A tryptophan on a β-strand, next to a cluster of helices, marked the site on the target, the peptide chaperone PqqD of pyrroloquinoline quinone biosynthesis in Pseudomonadota. The binder was a nanobody. All structures and binding effects described here were computed, and none was measured.

Target sequence: MSVVTDFHPALSPMFRLQFEPAQEAWVLLYPEGMVRLSDTAAVVLRRCDGSASVGQIIEALQREFPGAELEDDVRGFIADARQHGWVA

Starting nanobody: QVQLQESGGGLVQAGGSLRLSCAASGNISLIVRTGWYRQAPGKEREFVASISYDGLTFYADSVKGRFTISRDNAKNTVYLQMNSLKPEDTAVYYCAVRLLSRDMPRRDPGYWGQGTQVTVSS

Modelled complex:
């Protein structure tokens, strides 16, 4: 295993991630409201299904978007999402 | 930078079909979603359809079942197949892309094409 101790983020069941045509955006829905996401944030969160470590998510994104240097940005975003209770 | 060129518009009778193309050039490896939008005279621009980098598609209710968005990665081109066209589909159709962004919480749309006219006569 390339990253044995890494966190495997999963979107909290309190949130529903979906694309909203009326908003022209991905959104996180929760009981009190809605958070509008950038497309890139949605790309990261859609991979947070508990099956992959943060490192594996980054590797998959680098494969899909060659030349994107996103490692620190993805780690920071996932840490912030964890702090806000979006992922666990 | 990304440049987008729409093509395939024209005049067609109601019930007919057209296929729009959106060819992308430039820094295309960063495209996360390509969408089609339209603007009829006197109306606001509205969402029609989009396709994400991983192939998920979304449609406005007004076009579901009639329009199909698809992508040819070898040609860096996104298509909008428009079937069963109605006069209310008359508009200038624009393609637009959203790019992968390091500013993940907030990002405006990336780039727009110049548009292609679709006119559906009864």
């Amino acid at each position: 295993m390339s990253v044995v101790t890494d966190f495997h983020p999963a979107l909290s069941p309190m949130f529903r991630l979906q694309f909203e045509p009326a908003q022209e955006a991905w959104v996180l829905l929760y009981p009190e409201g809605m958070v509008r996401l950038s497309d890139t944030a949605a790309v990261v969160l859609r991979r947070c299904d508990g099956s992959a470590s943060v490192g594996q998510i980054i590797e998959a994104l680098q494969r899909e978007f060659p030349g994107a240097e996103l490692e620190d940005d993805v780690r920071g975003f996932i840490a912030d999402a964890r702090q806000h209770g979006w992922v666990a | 930078q990304v440049q987008l060129q729409e093509s395939g518009g024209g005049l067609v009778q109601a019930g007919g079909s057209l296929r729009l193309s959106c060819a992308a050039s430039g820094n295309i490896s960063l495209i996360v979603r390509t969408g089609w939008y339209r603007q009829a005279p006197g109306k606001e621009r509205e969402f029609v359809a989009s396709i994400s980098y991983d192939g998920l598609t979304f449609y406005a209710d007004s076009v579901k079942g009639r329009f199909t968005i698809s992508r040819d990665n070898a040609k860096n081109t996104v298509y909008l197949q428009m079937n069963s066209l109605k006069p209310e589909d008359t508009a200038v159709y624009y393609c637009a892309v959203r790019l992968l962004s390091r500013d993940m919480p907030r990002r405006d749309p990336g780039y727009w094409g110049q548009g292609t006219q679709v006119t559906v006569s009864s």

Residues were numbered sequentially along each chain, without an antibody numbering scheme. At the start, the binder's CDR3 lay against the helices around target T40 and D73, CDR2 spanned target W26, R46 and F65, and CDR1 met target D39. Each candidate was made from the current lead and compared with it.

S29->L and V32->Y in CDR1, F58->I in CDR2 and L100->T in CDR3 together made a candidate far inferior by the score. No reliable pose emerged. Binder V32 and L100 had both rested on target F65, and binder F58 on target F19 and W26, so several hydrophobic contacts were at stake and no single mutation could be blamed.

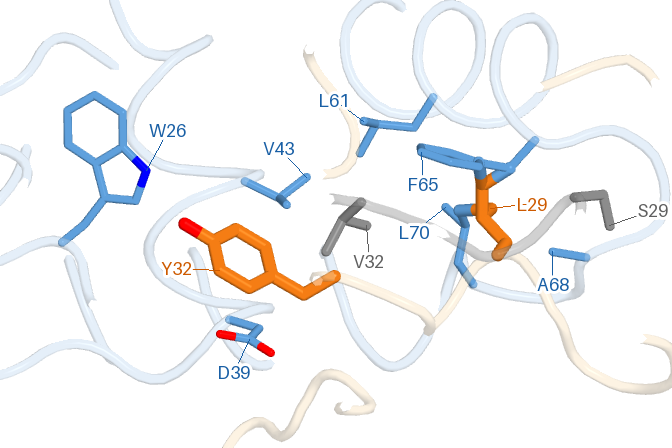
V32->Y and S29->L near target D39, V43 and F65, with old side chains gray, new ones orange and target residues blue. Here and below, any dashes link polar atoms that lie close in one sampled model; the description keeps to bonds found in a majority of the models.

With I31->P in CDR1 and R102->A in CDR3, predicted affinity was much lower. Binder I31 had only grazed target F65, whereas R102 had packed on target L70 and formed a salt bridge with target D73. Alanine kept neither interaction, and binder M104 lost its backbone hydrogen bond to target S38. The proline may also have contributed by constraining CDR1.

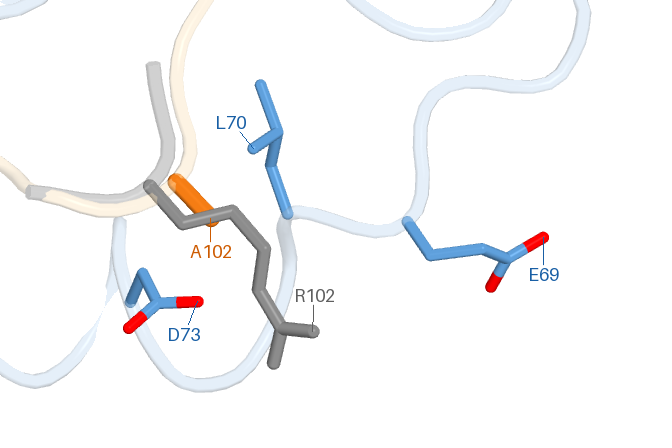
R102->A beside target E69, L70 and D73.

R33->K in CDR1 was expected to reduce affinity. Lysine kept the salt bridge to target D39 but lost arginine's packing on target F19 and hydrogen bond to the target E24 backbone. Binder Y37 picked up E24, apparently without compensating. The broad guanidinium group seemed to offer more than charge alone.

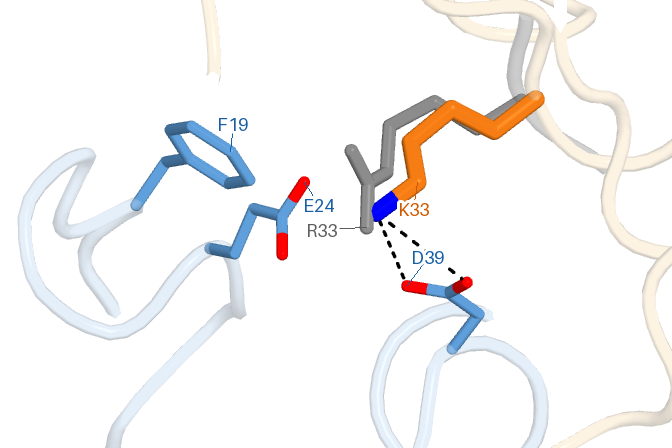
R33->K among target F19, E24 and D39.

The CDR2 pair Y53->F and F58->N left predicted binding essentially unchanged. Binder F53 covered target V43, E64 and F65 as tyrosine had, suggesting that the ring mattered more than the hydroxyl. Binder N58 gave up target W26 but hydrogen-bonded to target E24 and the P21 backbone, perhaps an even trade. Neither mutation was kept.

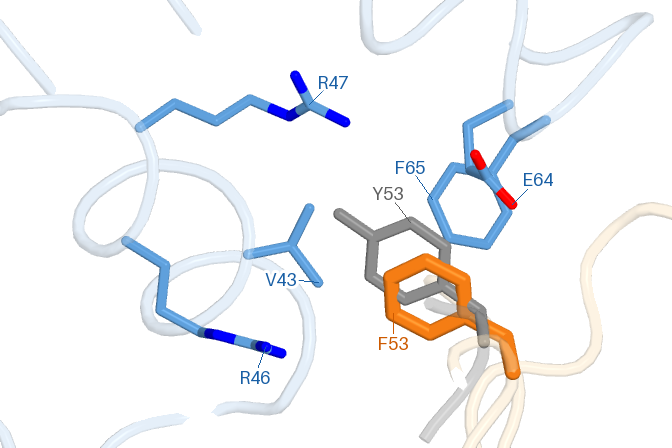
Y53->F with target V43, E64 and F65.

L30->S in CDR1 and D108->N in CDR3 improved predicted binding, and this candidate became the current lead. Binder position 30 stayed marginal. Binder D108 had made no stable contact, but N108 hydrogen-bonded to target T40 and the backbone of target D39 and T40, while binder R107 gained a salt bridge to target E24. Replacing an acid with a hydrogen-bond donor beside the acidic D39 was the likelier cause, though it was not tested alone.

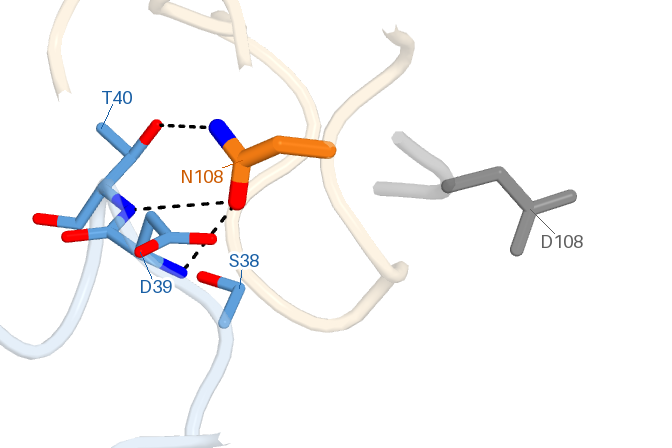
D108->N by target S38, D39 and T40, with the old binder superimposed on the new pose.

For R33->N with M104->Y in CDR3, the predicted effect was negative. The short, neutral asparagine lost the salt bridge to target D39 and the packing on target F19. Tyrosine still reached target T40, D73 and F77 but no longer met target V44 or V74, perhaps fitting that hydrophobic patch less well. Either mutation could have been responsible.

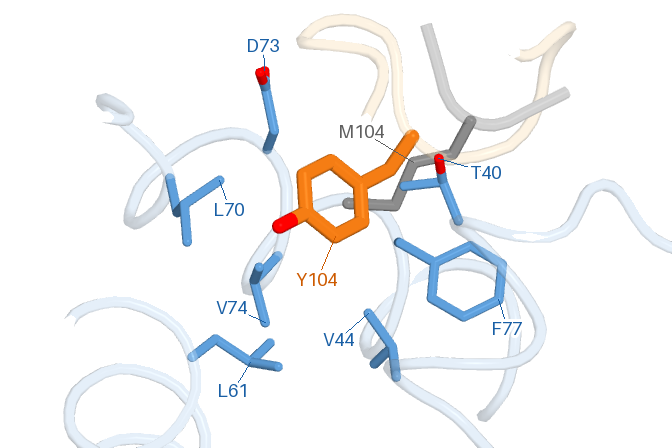
M104->Y with target T40, V44, D73, V74 and F77.

Combining R102->G and M104->I left predicted affinity about the same, and the current lead stayed. Glycine gave up the salt bridge to target D73 and a hydrogen bond to the target E69 backbone. Isoleucine retained most of methionine's packing, exchanging target V44 for A41. Both mutations may have been neutral, or their effects may have cancelled.

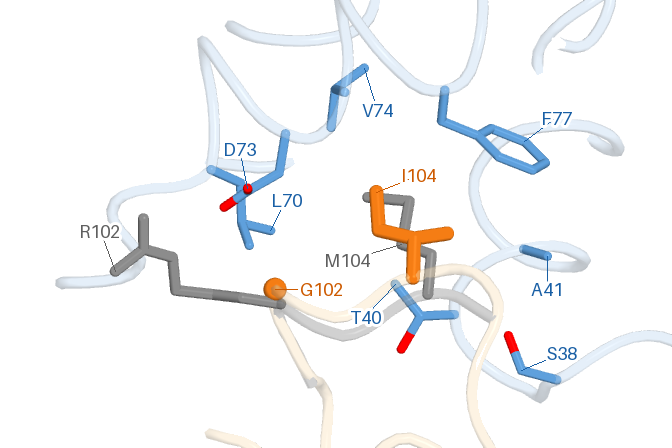
M104->I and R102->G near target T40, A41, L70, D73 and F77.

F58->D on its own lowered predicted affinity. Aspartate still touched target F19 but lost target W26, without the hydrogen bonds that asparagine had made. A negative charge probably suited neither these aromatic rings nor the nearby target E24.

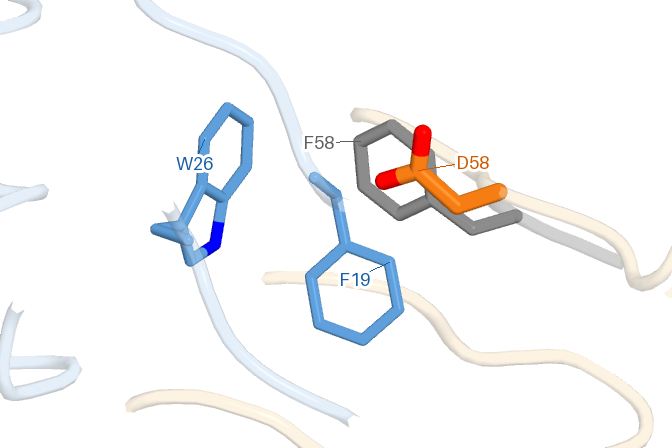
F58->D against target F19 and W26.

V32->S, together with Y53->D, L56->F and F58->L in CDR2, was expected to reduce affinity greatly. The complex could not be modelled with confidence. The original side chains had covered target F65, V43, W26 and F19, and an aspartate at binder position 53 would have faced the acidic target E64, but the individual effects could not be separated.

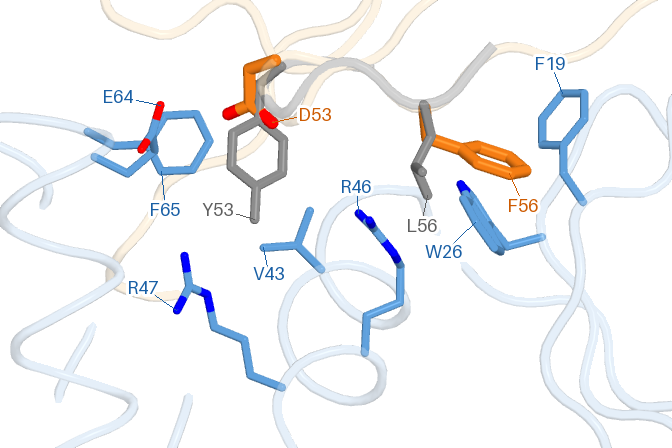
Y53->D and L56->F, superimposed on the earlier design's pose, near target W26, V43, R46, E64 and F65.

After M104->T, predicted binding was sharply reduced. Methionine had lain among target T40, V44, D73, V74 and F77, whereas threonine made no lasting contact, and binder R102, R107 and N108 also lost interactions. A small polar side chain was probably unable to anchor CDR3 on this largely hydrophobic patch.

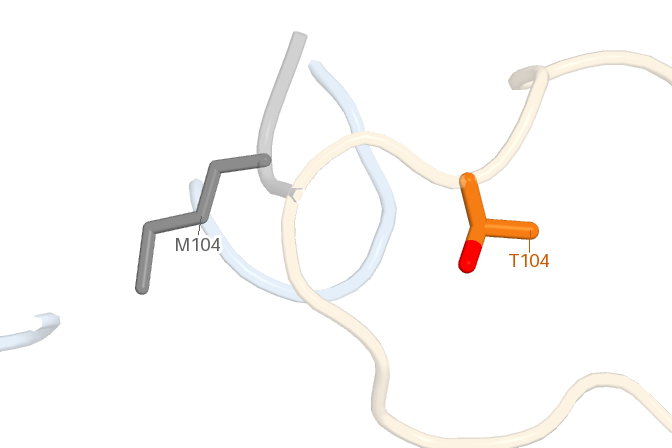
M104->T, with the old binder superimposed on the new pose.

S101->N in CDR3 had a strongly negative predicted effect. The residue's backbone hydrogen bond to target T40 survived, but its neighbour, binder R102, lost its packing on target L70 and D73 and its salt bridge. The larger side chain may have shifted the loop.

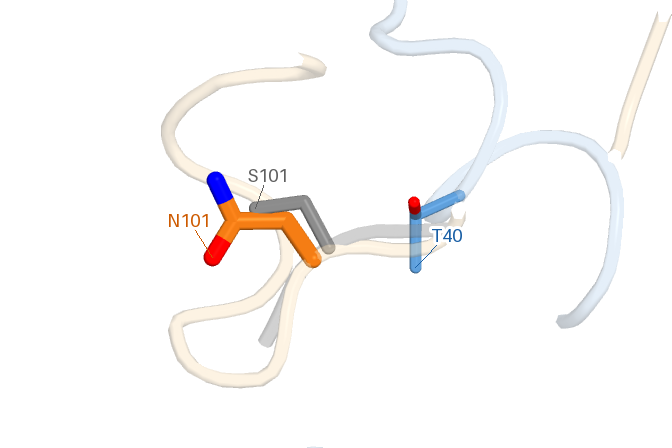
S101->N next to target T40.

The candidate carrying L100->N was far inferior by the score and had no trustworthy pose. Leucine had sat between target T40, F65 and L70. An amide of similar size would have been costly to bury there, which suggested a need for nonpolar character.

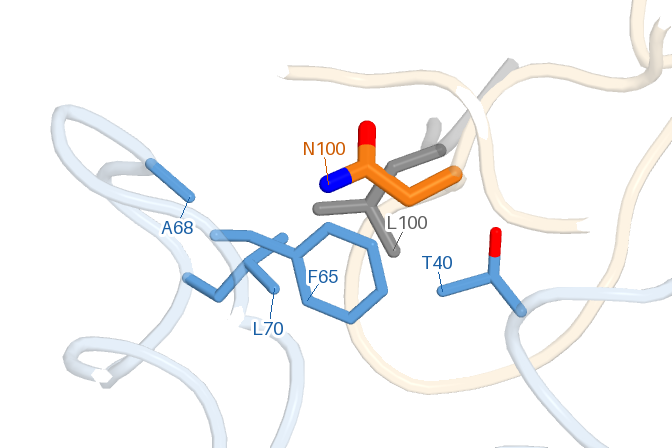
L100->N, superimposed on the earlier design's pose, among target T40, F65, A68 and L70.

Predicted affinity was much lower with D54->G in CDR2 and R107->Y in CDR3. No dependable pose was found. Binder D54 had paired with target R46, and binder R107 with target E24, despite lying near the like-charged target R36. Both salt bridges were removed at once, so their separate worth stayed unknown.

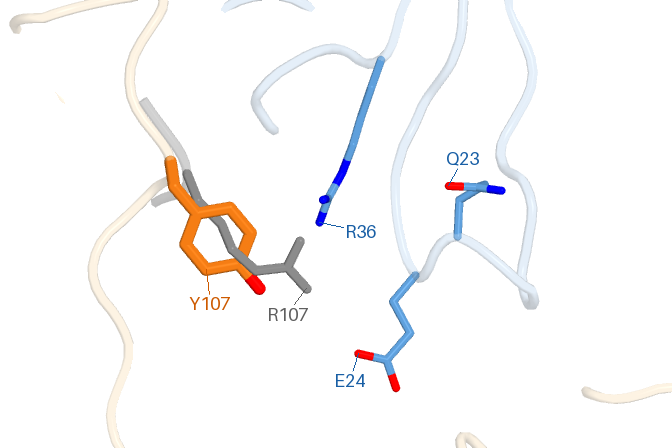
R107->Y near target Q23, E24 and R36.

M104->I alone had a positive predicted effect and was carried into the current lead. Isoleucine kept the backbone hydrogen bond to target S38 and packed on target T40, A41, D73, V74 and F77. Branched like threonine but wholly nonpolar, and less flexible than methionine, it plausibly fitted the patch better. By inference, R102->G had offset this gain in the earlier pairing.

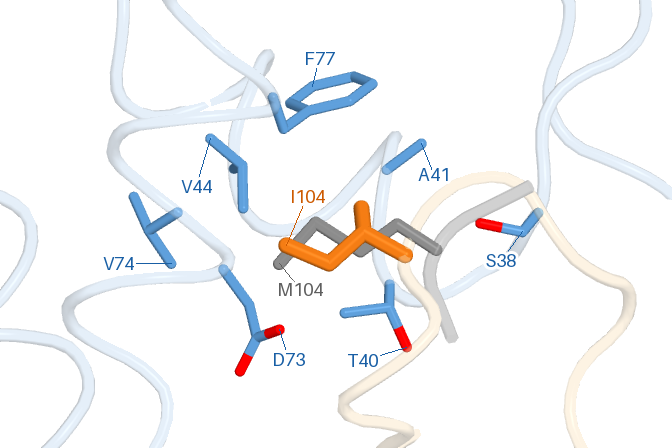
M104->I among target S38, T40, A41, V74 and F77.

A candidate with S30->K, I31->Y, F58->Y and P105->Y showed reduced predicted binding. The two CDR1 residues remained peripheral, binder Y58 kept target F19 and W26, and Y105 in CDR3 added packing on target F77 and a hydrogen bond to target D80. However, binder L56 lost target W26 and framework F47 lost target E24. The added contacts did not yield a net gain, and the cause was unclear.

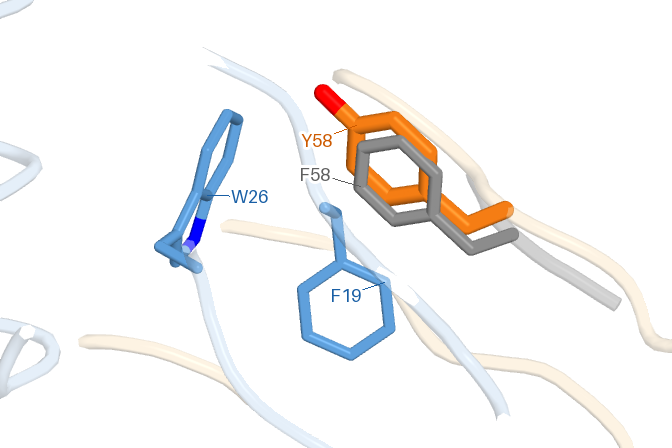
F58->Y beside target F19 and W26.

R102->I with R106->Q in CDR3 was expected to reduce affinity severely. Binder position 106 only brushed target S38 either way. Isoleucine at 102 lost the salt bridge to target D73, the hydrogen bond to target E69 and the packing on target L70. This agreed with the alanine and glycine candidates in suggesting that arginine suited this acidic edge, although position 102 was never mutated alone.

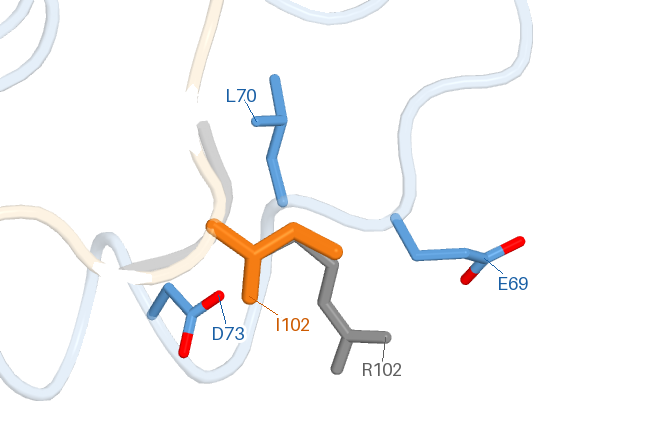
R102->I with target E69, L70 and D73.

R98->W in CDR3 made predicted affinity far lower. Both residues packed on target D39, so the contacts did not explain the drop. Lost positive charge near target D39 and E24, or the bulk of the indole, might have been responsible.

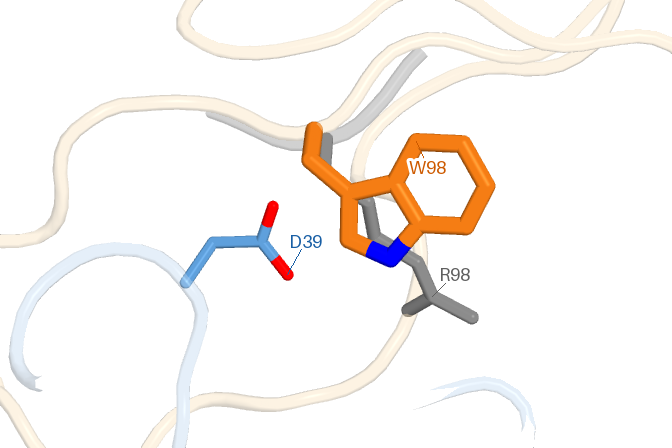
R98->W next to target D39.

With V32->I, predicted binding was about the same, and the mutation was not adopted. Isoleucine kept target D39 and F65 and also reached target V43, while binder R98 and R102 each lost some packing. The extra carbon seemed to be tolerated without benefit.

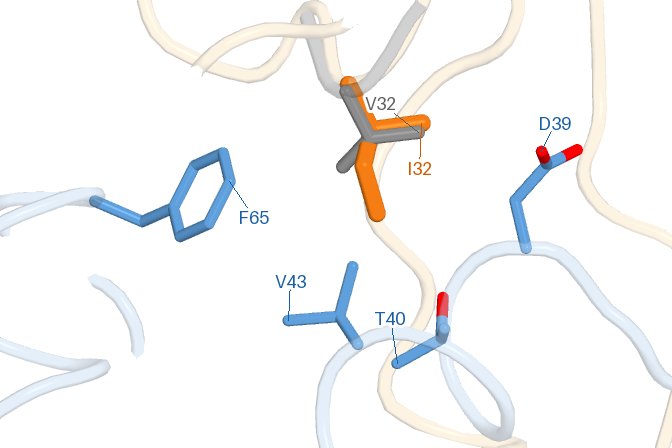
V32->I among target D39, T40, V43 and F65.

S52->T in CDR2, with L100->I, P105->G and R106->K in CDR3, gave a candidate superior by the score, and all four were kept. Binder I100 preserved the nonpolar packing on target T40, F65 and L70, while the other three made slight contact or none. Around target E24, binder R33 and R98 gained salt bridges and framework Y37 a hydrogen bond. The binder may have settled better against that acid, but no one mutation could be credited.

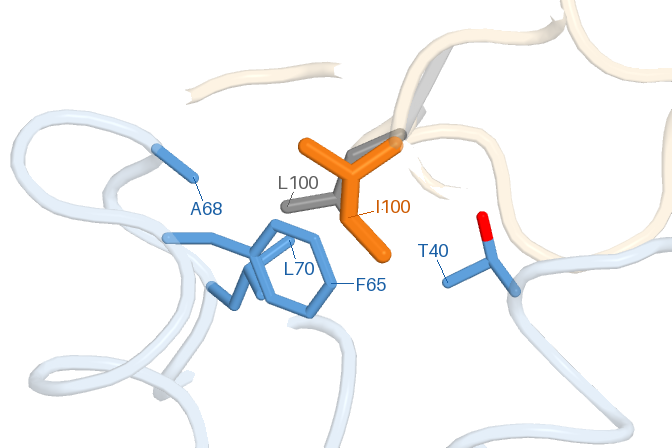
L100->I among target T40, F65, A68 and L70.

That candidate was the best overall, with a confidently modelled interface and much higher predicted affinity than the start. It carried L30->S, S52->T, L100->I, M104->I, P105->G, R106->K and D108->N.

Final nanobody: QVQLQESGGGLVQAGGSLRLSCAASGNISSIVRTGWYRQAPGKEREFVASITYDGLTFYADSVKGRFTISRDNAKNTVYLQMNSLKPEDTAVYYCAVRLISRDIGKRNPGYWGQGTQVTVSS

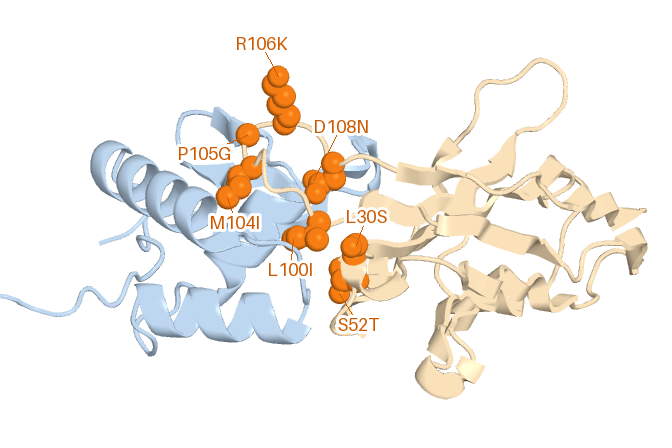
The final complex, with the target pale blue, the binder pale orange and side chains that differ from the start as orange spheres.

Overall, the predictions favored aliphatic CDR3 anchors: isoleucine at binder position 104 against target A41, V74 and F77, and leucine or isoleucine at 100 against target F65 and L70. They also favored arginine at binder 33 and 98, near target E24 and D39, and probably at 102, facing target D73. Serine suited binder 101, and a neutral amide at 108 appeared to suit target D39 and T40. The best design also retained valine at binder 32, aromatic rings at 53 and 58, and the salt bridges from binder D54 to target R46 and binder R107 to target E24, though the evidence for most of these came from combined mutations. The predictions argued against polar side chains at binder 100 or 104, an acid at 58, asparagine at 101, tryptophan at 98, and even lysine in place of R33.